The starting design was an 84-residue minibinder that sat against its target, a DUF1971 domain-containing protein from Alphaproteobacteria, mainly through its third helix and the loop before it.

Target sequence: MLNTFPNNLVRYSETSVFNEDTVPEGLQRNHKTKPGVWAKAVVTRGSIDYILEDTPEDVLRVDAGNFALIEPEVPHHVRVTGEVTFQLEFYRAQNT

Starting binder sequence: QLEELLRELKRYRIILERMEREPSVSPEELRRYKREIVRFVRRVKRILQRYSPEVKIPVDEDDDGIFTLDLAITDVRIVIKKLQ

Predicted structure:
């Protein structure tokens, strides 16, 4: 759980809630957000693996009640190995 | 109806992926196609919201388009499954 999230970010959007059958293909392959766009992958049931493409051996397992922090422009993917419920929340700077 | 939207979204996705890899496609051509995609996804969102008002497809004009298309595909599939 990385703690680099700036204090001036506000949530401006979110996805629908995903399960193991509906996780978008684009999340499960090399993906990154646009400049200035932060995200949280918020897990409410089961778990996901959050994997940075630069360090793929360092798998972050995210269990229910927790989230993965997605920093702008950082290549990553999500891996789903079982039953899961999660959603992406998108954030950007409030005063821009 | 909904299956047709899904087929069109997938077609947009295939074409956009090819355009992004093709050196002969100008940045202006790519931007124009992405604007067409955004317009289509907004229409998909409105259609889906008639069935499921909670549908949320984040759409941004500056998006790269692929992720937006994948989110739309996901939401169409969710709504199709709910109607079965």
């Amino acid at each position: 759980m990385l703690n680099t999230f700036p204090n001036n970010l506000v949530r401006y959007s979110e996805t629908s809630v995903f399960n193991e059958d509906t996780v978008p293909e684009g999340l499960q392959r090399n993906h990154k957000t646009k400049p200035g766009v932060w995200a949280k992958a918020v897990v409410t049931r089961g778990s996901i693996d959050y994997i940075l493409e630069d360090t793929p051996e360092d798998v972050l397992r995210v269990d229910a009640g927790n989230f993965a922090l997605i920093e702008p422009e950082v290549p990553h993917h999500v891996r789903v190995t079982g039953e899961v419920t999660f959603q992406l929340e998108f954030y950007r700077a409030q005063n821009t | 109806q909904l299956e047709e939207l899904l087929r069109e979204l997938k077609r947009y996705r295939i074409i956009l992926e090819r355009m992004e890899r093709e050196p002969s496609v100008s940045p202006e051509e790519l931007r124009r196609y992405k604007r067409e995609i955004v317009r289509f996804v907004r229409r998909v969102k409105r259609i889906l919201q008639r069935y499921s008002p909670e549908v949320k497809i984040p759409v941004d004009e500056d998006d790269d388009g692929i992720f937006t298309l994948d989110l739309a595909i996901t939401d169409v599939r969710i709504v199709i499954k709910k109607l079965q």

In the binder's loop, Lys56 formed a salt bridge with target Glu14, and Pro58 rested on target Phe90. Along helix 3, Phe67, Leu71, Thr74 and Ile78 lay against the target, while Asp70, Asp75 and Lys81 made polar contacts. All structures and outcomes described here came from computational predictions, and none was measured. Each trial introduced mutations into the best binder so far, called the template.

Trial 1 combined F67Y, D70L and K81E. Phe67 had touched target Leu27, His31 and Phe90, Asp70 had hydrogen-bonded to the backbone of target Gly26, and Lys81 had paired with target Asp21. Basically, the mutations pushed predicted binding downward. The variant could not be placed reliably, so its contacts were unknown. The added hydroxyl or the loss of either polar interaction may have been responsible.

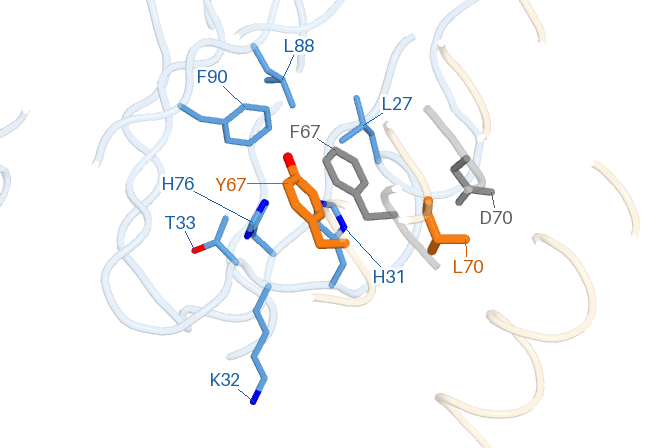
F67Y and D70L near target Leu27, His31 and Phe90, with old side chains in gray, new ones in orange and target residues in blue. These views use one predicted model apiece and draw its polar contacts as dashes; the discussion ignores those that don't recur across predictions.

Trial 2 paired F67Q, at the ring lying on target Leu27, His31 and Phe90, with D75W, at the hydrogen-bond partner of target Ser16. With both in place, predicted binding was weaker than for the template. No dependable arrangement emerged. Glutamine may have been too polar for that largely hydrophobic patch, or tryptophan too bulky beside the serine.

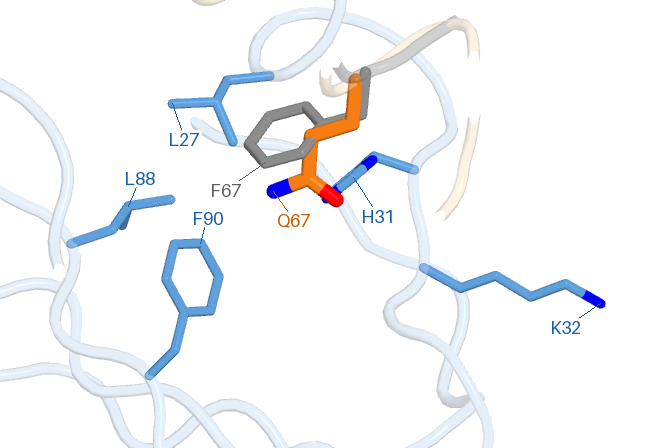
F67Q overlaid on the earlier design's pose, near target Leu27, His31 and Phe90.

Trial 3 made F67E and D70S, replacing the same ring and the aspartate bonded to target Gly26. Benchmarked against the template, the variant ranked lower for predicted binding. Its position on the target was uncertain. Burying a carboxylate among hydrophobic side chains is generally costly, and serine may have been too short to reach the target backbone.

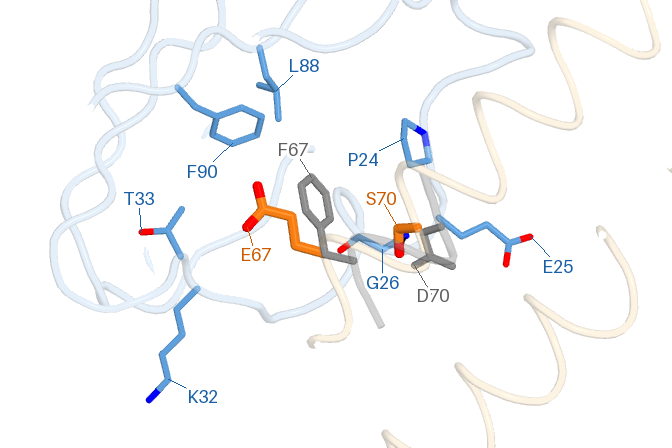
F67E and D70S with target Glu25, Gly26, Leu88 and Phe90.

Trial 4 introduced D62E, F67K and T74V. Asp62 had grazed target Lys34, Phe67 had covered the patch around target Leu27, and Thr74 had met target Phe18, Thr22 and Pro24. Once mutated, the binder was predicted to hold the target more loosely. There was no trustworthy complex to inspect. A charge at position 67 was again a plausible cause, though the three effects could not be separated.

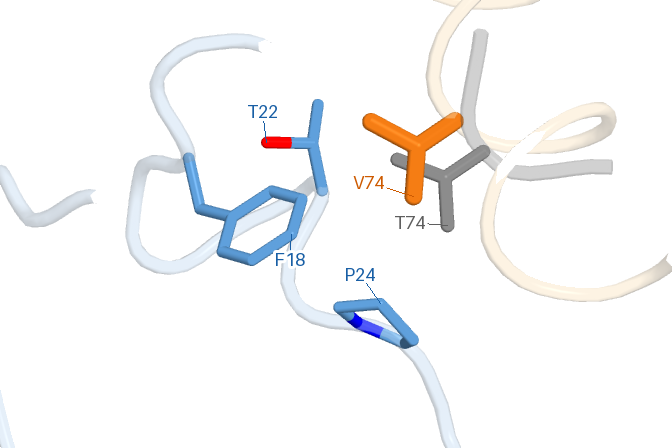
T74V beside target Phe18, Thr22 and Pro24.

Trial 5 tested R13Q and D60T. Arg13, in helix 1, had brushed target Glu25 and Gly26, and Asp60 had just reached target Lys34. In essence, the pair moved predicted binding neither way, and the template was kept. Gln13 had no lasting contact, Thr60 skimmed target Tyr12, and binder Leu71 picked up target Pro24. The original light contacts probably contributed little.

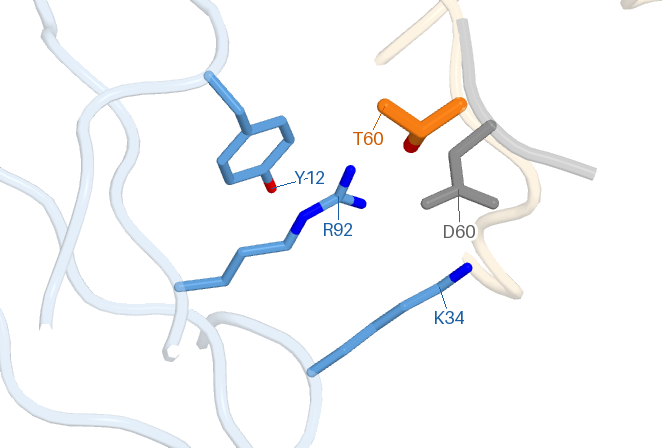
D60T with target Tyr12, Lys34 and Arg92.

Trial 6 turned two acids into amides with D63N and D75N. Asp63 had lightly touched target Lys34, and Asp75 had bonded to target Ser16. With these mutations, modelled binding was weaker than the template's. The binder found no well-defined placement, leaving no contacts to explain why such conservative changes mattered.

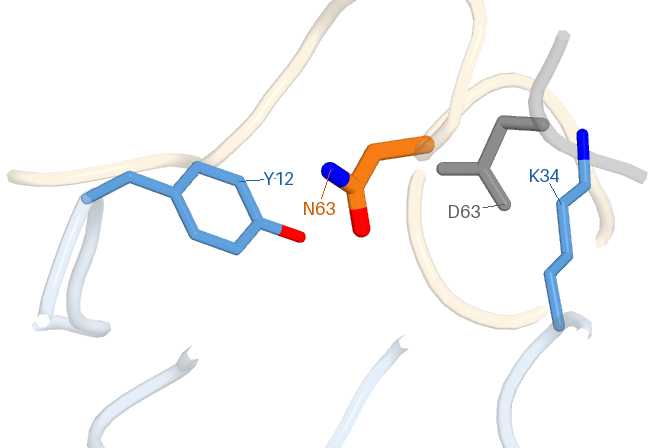
D63N near target Tyr12 and Lys34.

Trial 7 joined K56N to F67K. Lys56 had formed the salt bridge to target Glu14, and Phe67 had leaned on target Leu27, His31 and Phe90. Set against the template, this variant ranked lower for computed binding. Its docking was unresolved. Losing the ion pair and bringing a charge to a hydrophobic surface could both have hurt.

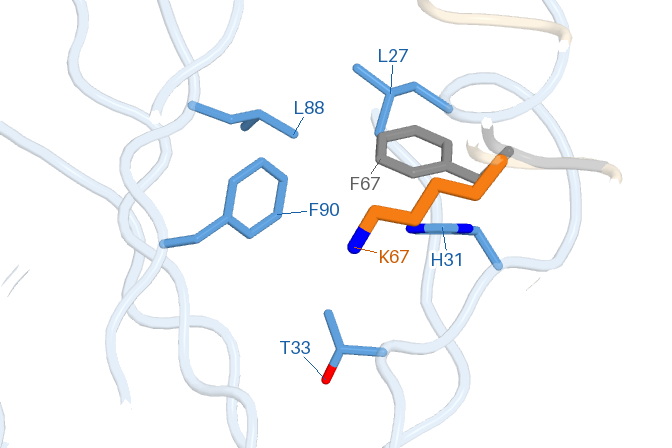
F67K superimposed on the earlier design's pose, with target Leu27, His31 and Phe90.

Trial 8 made L71E and D75F, where Leu71 had rested on target Thr15 and Asp75 had bonded to target Ser16. After these substitutions, the binder was expected to bind more loosely. No reliable contacts could be read. The pair put a charge at a packing position and a nonpolar ring at a hydrogen-bonding one, and either may have been a mismatch.

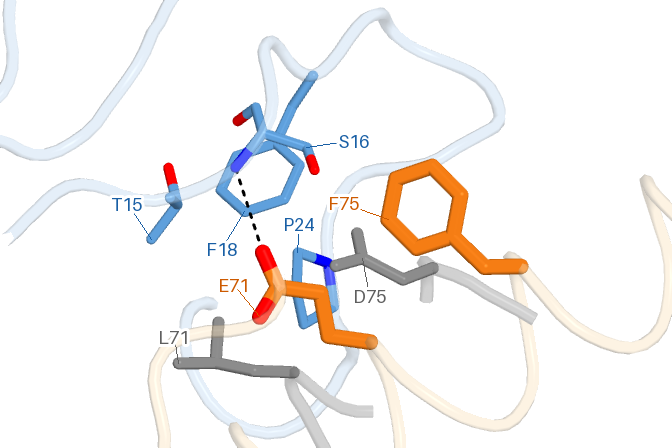
L71E and D75F with target Thr15, Ser16, Phe18 and Pro24.

Trial 9 combined R13A with D75N. Arg13 had skirted target Glu25 and Gly26, while Asp75 had engaged target Ser16. Overall, predicted binding stayed about level, and the template stood. Ala13 made no steady contact, but Asn75 kept the hydrogen bond. The loop gained contacts with target Tyr12, Thr15 and Lys34 as helix 3 lost others with target Phe18 and Phe90. A charge at position 75 therefore seemed dispensable, suggesting that trial 6 had suffered from D63N or from the combination.

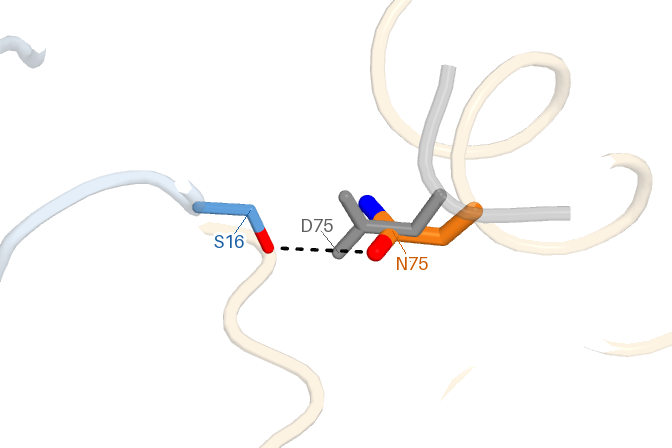
D75N beside target Ser16.

Trial 10 lengthened two acids with D63E and D70E. Asp63 had grazed target Lys34, and Asp70 had bonded to the backbone of target Gly26. With both in place, predicted binding was about the same, so neither was kept. Glu63 lay against target Lys34, and Glu70 met target Pro24 and bonded to the backbone of target Glu25 and Gly26. Binder Glu61 also gained hydrogen bonds. Repulsion between Glu70 and target Glu25 may have cancelled these gains.

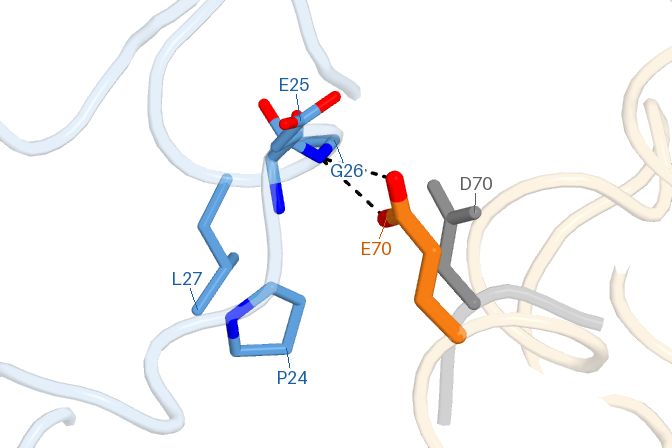
D70E with target Pro24, Glu25, Gly26 and Leu27.

Trial 11 introduced F67N and D75Q, changing the ring beside target Leu27 and the acid bonded to target Ser16. Compared with the template, the variant ranked lower for modelled binding. It had no convincing position on the target. A small polar amide was probably a poor substitute for hydrophobic surface at position 67, although the longer side chain at 75 may have contributed.

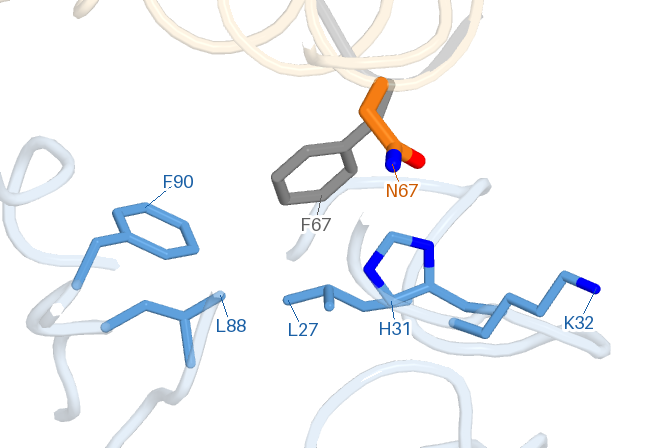
F67N laid onto the earlier design's pose, near target Leu27, His31 and Phe90.

Trial 12 made D70R and D75E, at the aspartates bonded to target Gly26 and Ser16, respectively. Once it carried them, the binder was predicted to attach more loosely. The geometry of the complex remained uncertain. Arginine cannot accept a hydrogen bond from a backbone amide as aspartate can, which offered one likely explanation.

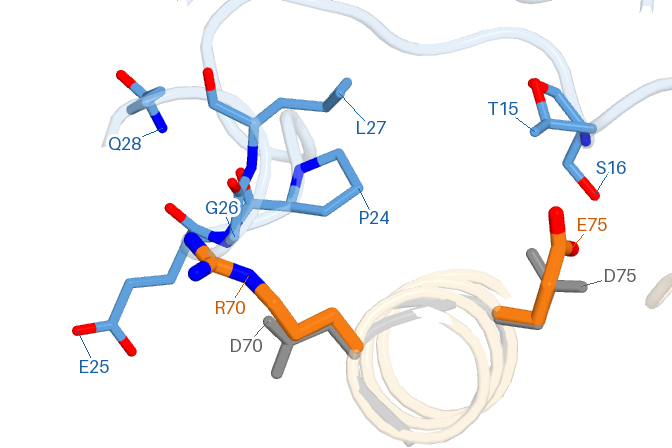
D70R and D75E overlaid on the earlier design's pose, with target Ser16, Glu25 and Gly26.

Trial 13 paired P58K with L71P. Pro58 had sat on target Phe90, and Leu71 on target Thr15. Basically, the two drove predicted binding down. No credible placement resulted. Proline within helix 3 could have disrupted its backbone hydrogen bonds, while removing the loop's proline may have cost both packing and rigidity.

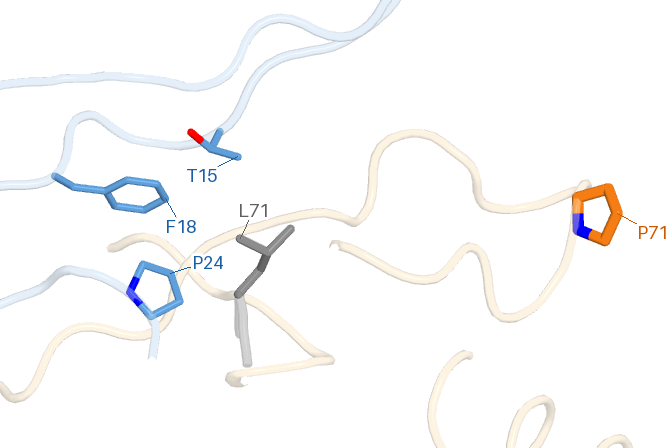
L71P superimposed on the earlier design's pose, near target Thr15, Phe18 and Pro24.

Trial 14 tested L71F and T74S. Leu71 had touched target Thr15, and Thr74 had lain against target Phe18, Thr22 and Pro24. With the pair in place, predicted binding was stronger, and this variant became the template. Phe71 reached target Thr15, Phe18, Pro24, Leu27, Leu88 and Phe90, while binder Phe67 let go of target Phe90. Ser74 stayed against target Phe18 and Pro24 and hydrogen-bonded to the backbone of target Thr22. Elsewhere, binder Glu17 paired with target Arg29, and the backbone of binder Lys56 bonded to target Ser16. The ring probably filled a hydrophobic hollow that leucine had only bordered, perhaps with the smaller serine making room, but neither mutation was tested alone.

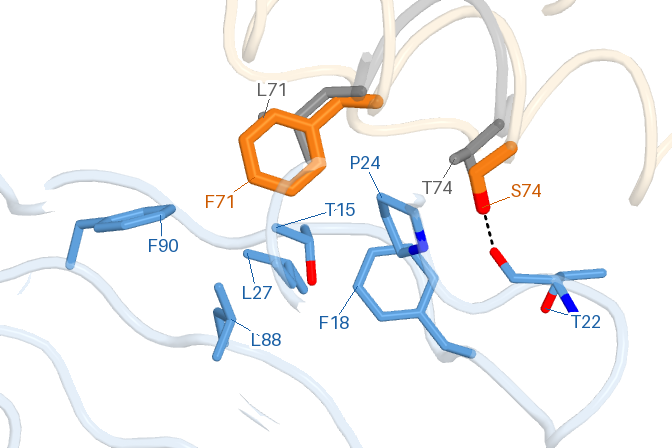
L71F and T74S among target Thr15, Phe18, Thr22, Pro24, Leu27, Leu88 and Phe90.

Trial 15 added F67L, I78N and K82E. In the new template, Phe67 had touched target His31, Ile78 had touched target Thr22, and Lys82 had lacked a regular partner. Benchmarked against that template, the variant ranked higher for predicted binding, and all three mutations were carried forward. Leu67 met target Gly26, Leu27 and His31, whereas Asn78 and Glu82 made no persistent contact. Binder Pro58 gained target Glu14 and binder Glu61 gained target Tyr12, though the new hydrogen bonds from Ser74 and Lys56 were lost. Leucine may have fitted better beside Phe71 while keeping the site hydrophobic.

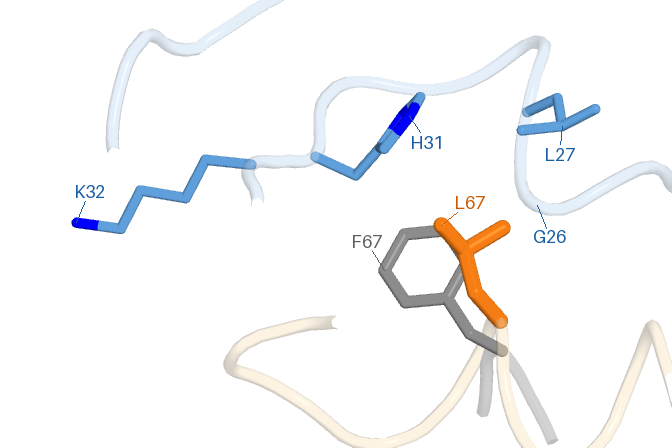
F67L with target Gly26, Leu27, His31 and Lys32.

Trial 16 made P58S and E61D in the loop. Pro58 had rested on target Glu14, Thr15 and Phe90. Glu61 had touched target Tyr12 and Phe90, hydrogen-bonding to the tyrosine and, backbone to backbone, to target Lys34. With the changes made, the binder was predicted to bind more loosely, and the template was retained. Ser58 only brushed target Ser13, and Asp61 kept its hydrogen bonds but lost target Phe90. Reduced loop packing was the likely cost, which new salt bridges to target Arg29 and Lys32 apparently did not repay.

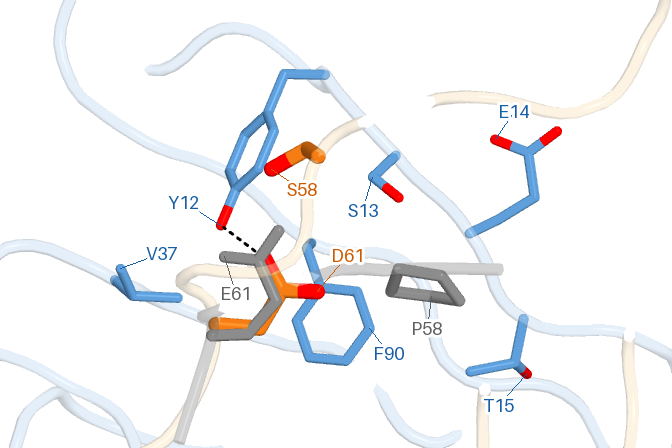
E61D and P58S near target Tyr12, Ser13, Glu14 and Phe90.

Trial 17 combined L67V and N78R. Leu67 had contacted target Gly26, Leu27 and His31, while Asn78 had held no steady contact. In short, the pair pushed predicted binding sharply upward, giving a new template. Val67 kept target Gly26 and His31, Arg78 just grazed target Ser16, and binder Glu61 gained target Val37. A smaller hydrophobic residue may have let the binder settle more snugly, but these modest contact changes did not explain the size of the gain.

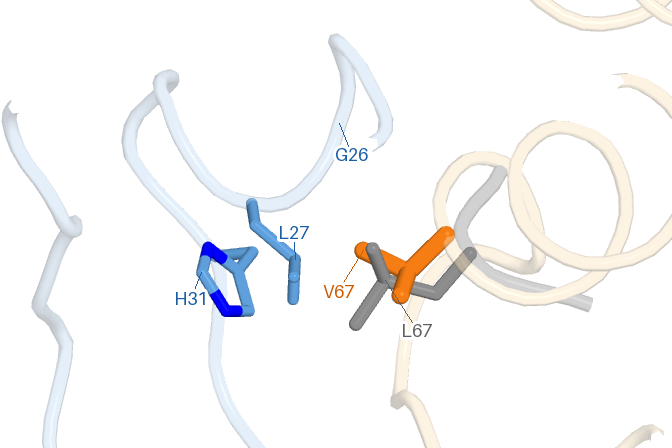
L67V beside target Gly26, Leu27 and His31.

Trial 18 introduced K56Q, D75Q and R78F. Lys56 had lain along target Glu14 and Thr15, forming a salt bridge with the former. All three residues had met target Ser16: Lys56 through a backbone hydrogen bond, Asp75 through its side chain, and Arg78 only faintly. With these mutations in place, predicted binding was far weaker than for the template. The binder could no longer be positioned with confidence. The lost salt bridge was one plausible cause, though glutamine at 75 had also appeared in an earlier unfavorable variant.

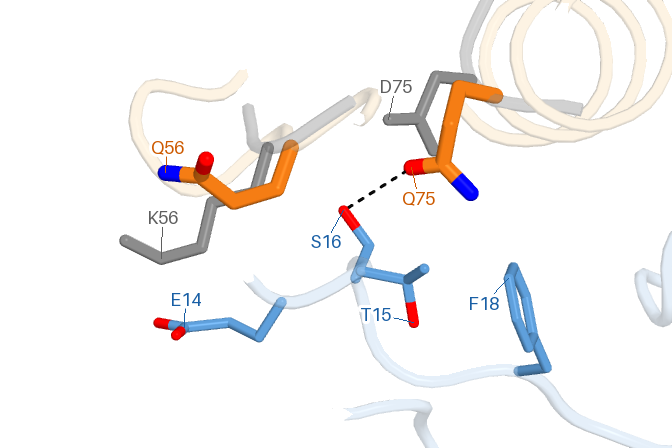
K56Q and D75Q with target Glu14, Thr15, Ser16 and Phe18.

Trial 19 tested P58A, E61S and D70E. Pro58 had covered target Glu14, Thr15 and Phe90, Glu61 had engaged target Tyr12, Lys34, Val37 and Phe90, and Asp70 had bonded to target Gly26. Judged against the template, the variant ranked far lower for predicted binding. Ala58 merely skimmed target Ser13, Ser61 retained only target Phe90, and binder Asp63 lost target Lys32. Glu70 made the same contacts as in trial 10, where it had been tolerated, so the shortened loop side chains were the likelier cause.

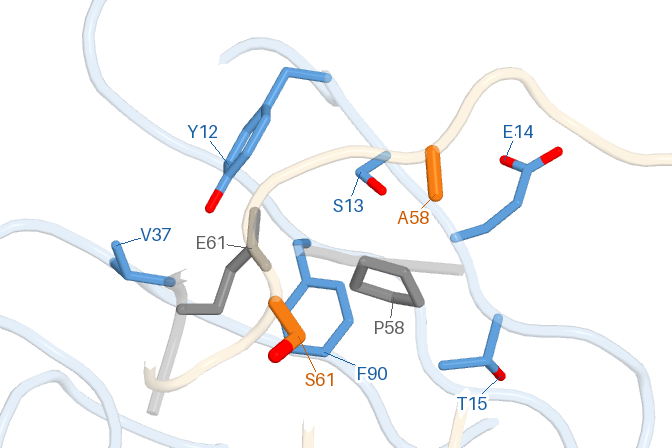
E61S and P58A near target Tyr12, Ser13, Val37 and Phe90.

The best design overall came from trial 17 and ranked far above the start for predicted binding, with a confidently modelled interface. It carried F67V, L71F, T74S, I78R and K82E.

Final binder sequence: QLEELLRELKRYRIILERMEREPSVSPEELRRYKREIVRFVRRVKRILQRYSPEVKIPVDEDDDGIVTLDFAISDVRRVIKELQ

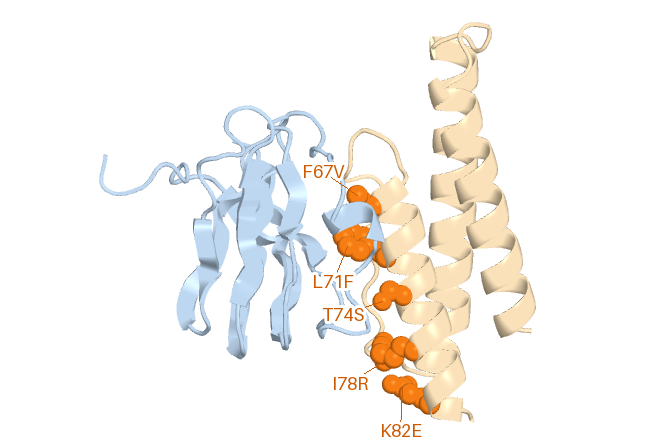
The final complex, with the target in pale blue, the binder in pale orange and side chains that differ from the start as orange spheres.

Against this target, the predictions favored a hydrophobic center on binder helix 3: phenylalanine at 71 reaching target Phe18, Leu27, Leu88 and Phe90, with a small serine at 74 and a compact aliphatic residue at 67, valine in the best design. At its edges they favored hydrogen-bonding side chains, Asp70 for the backbone of target Gly26 and Asp75 for target Ser16, with glutamate at 70 and asparagine at 75 each tolerated in one setting. Binder positions 78 and 82 ended up making little direct contact.

In the binder's loop, the predictions favored Lys56 to pair with target Glu14, Pro58 to rest on target Phe90, and a glutamate at 61 long enough to span target Tyr12, Val37 and Phe90. They disfavored variants with polar or charged residues at 67, an acid or proline at 71, larger side chains at 75, a neutral amide at 56, or smaller residues at 58 and 61. Because every trial changed several residues together, each of these preferences was inferred from combinations.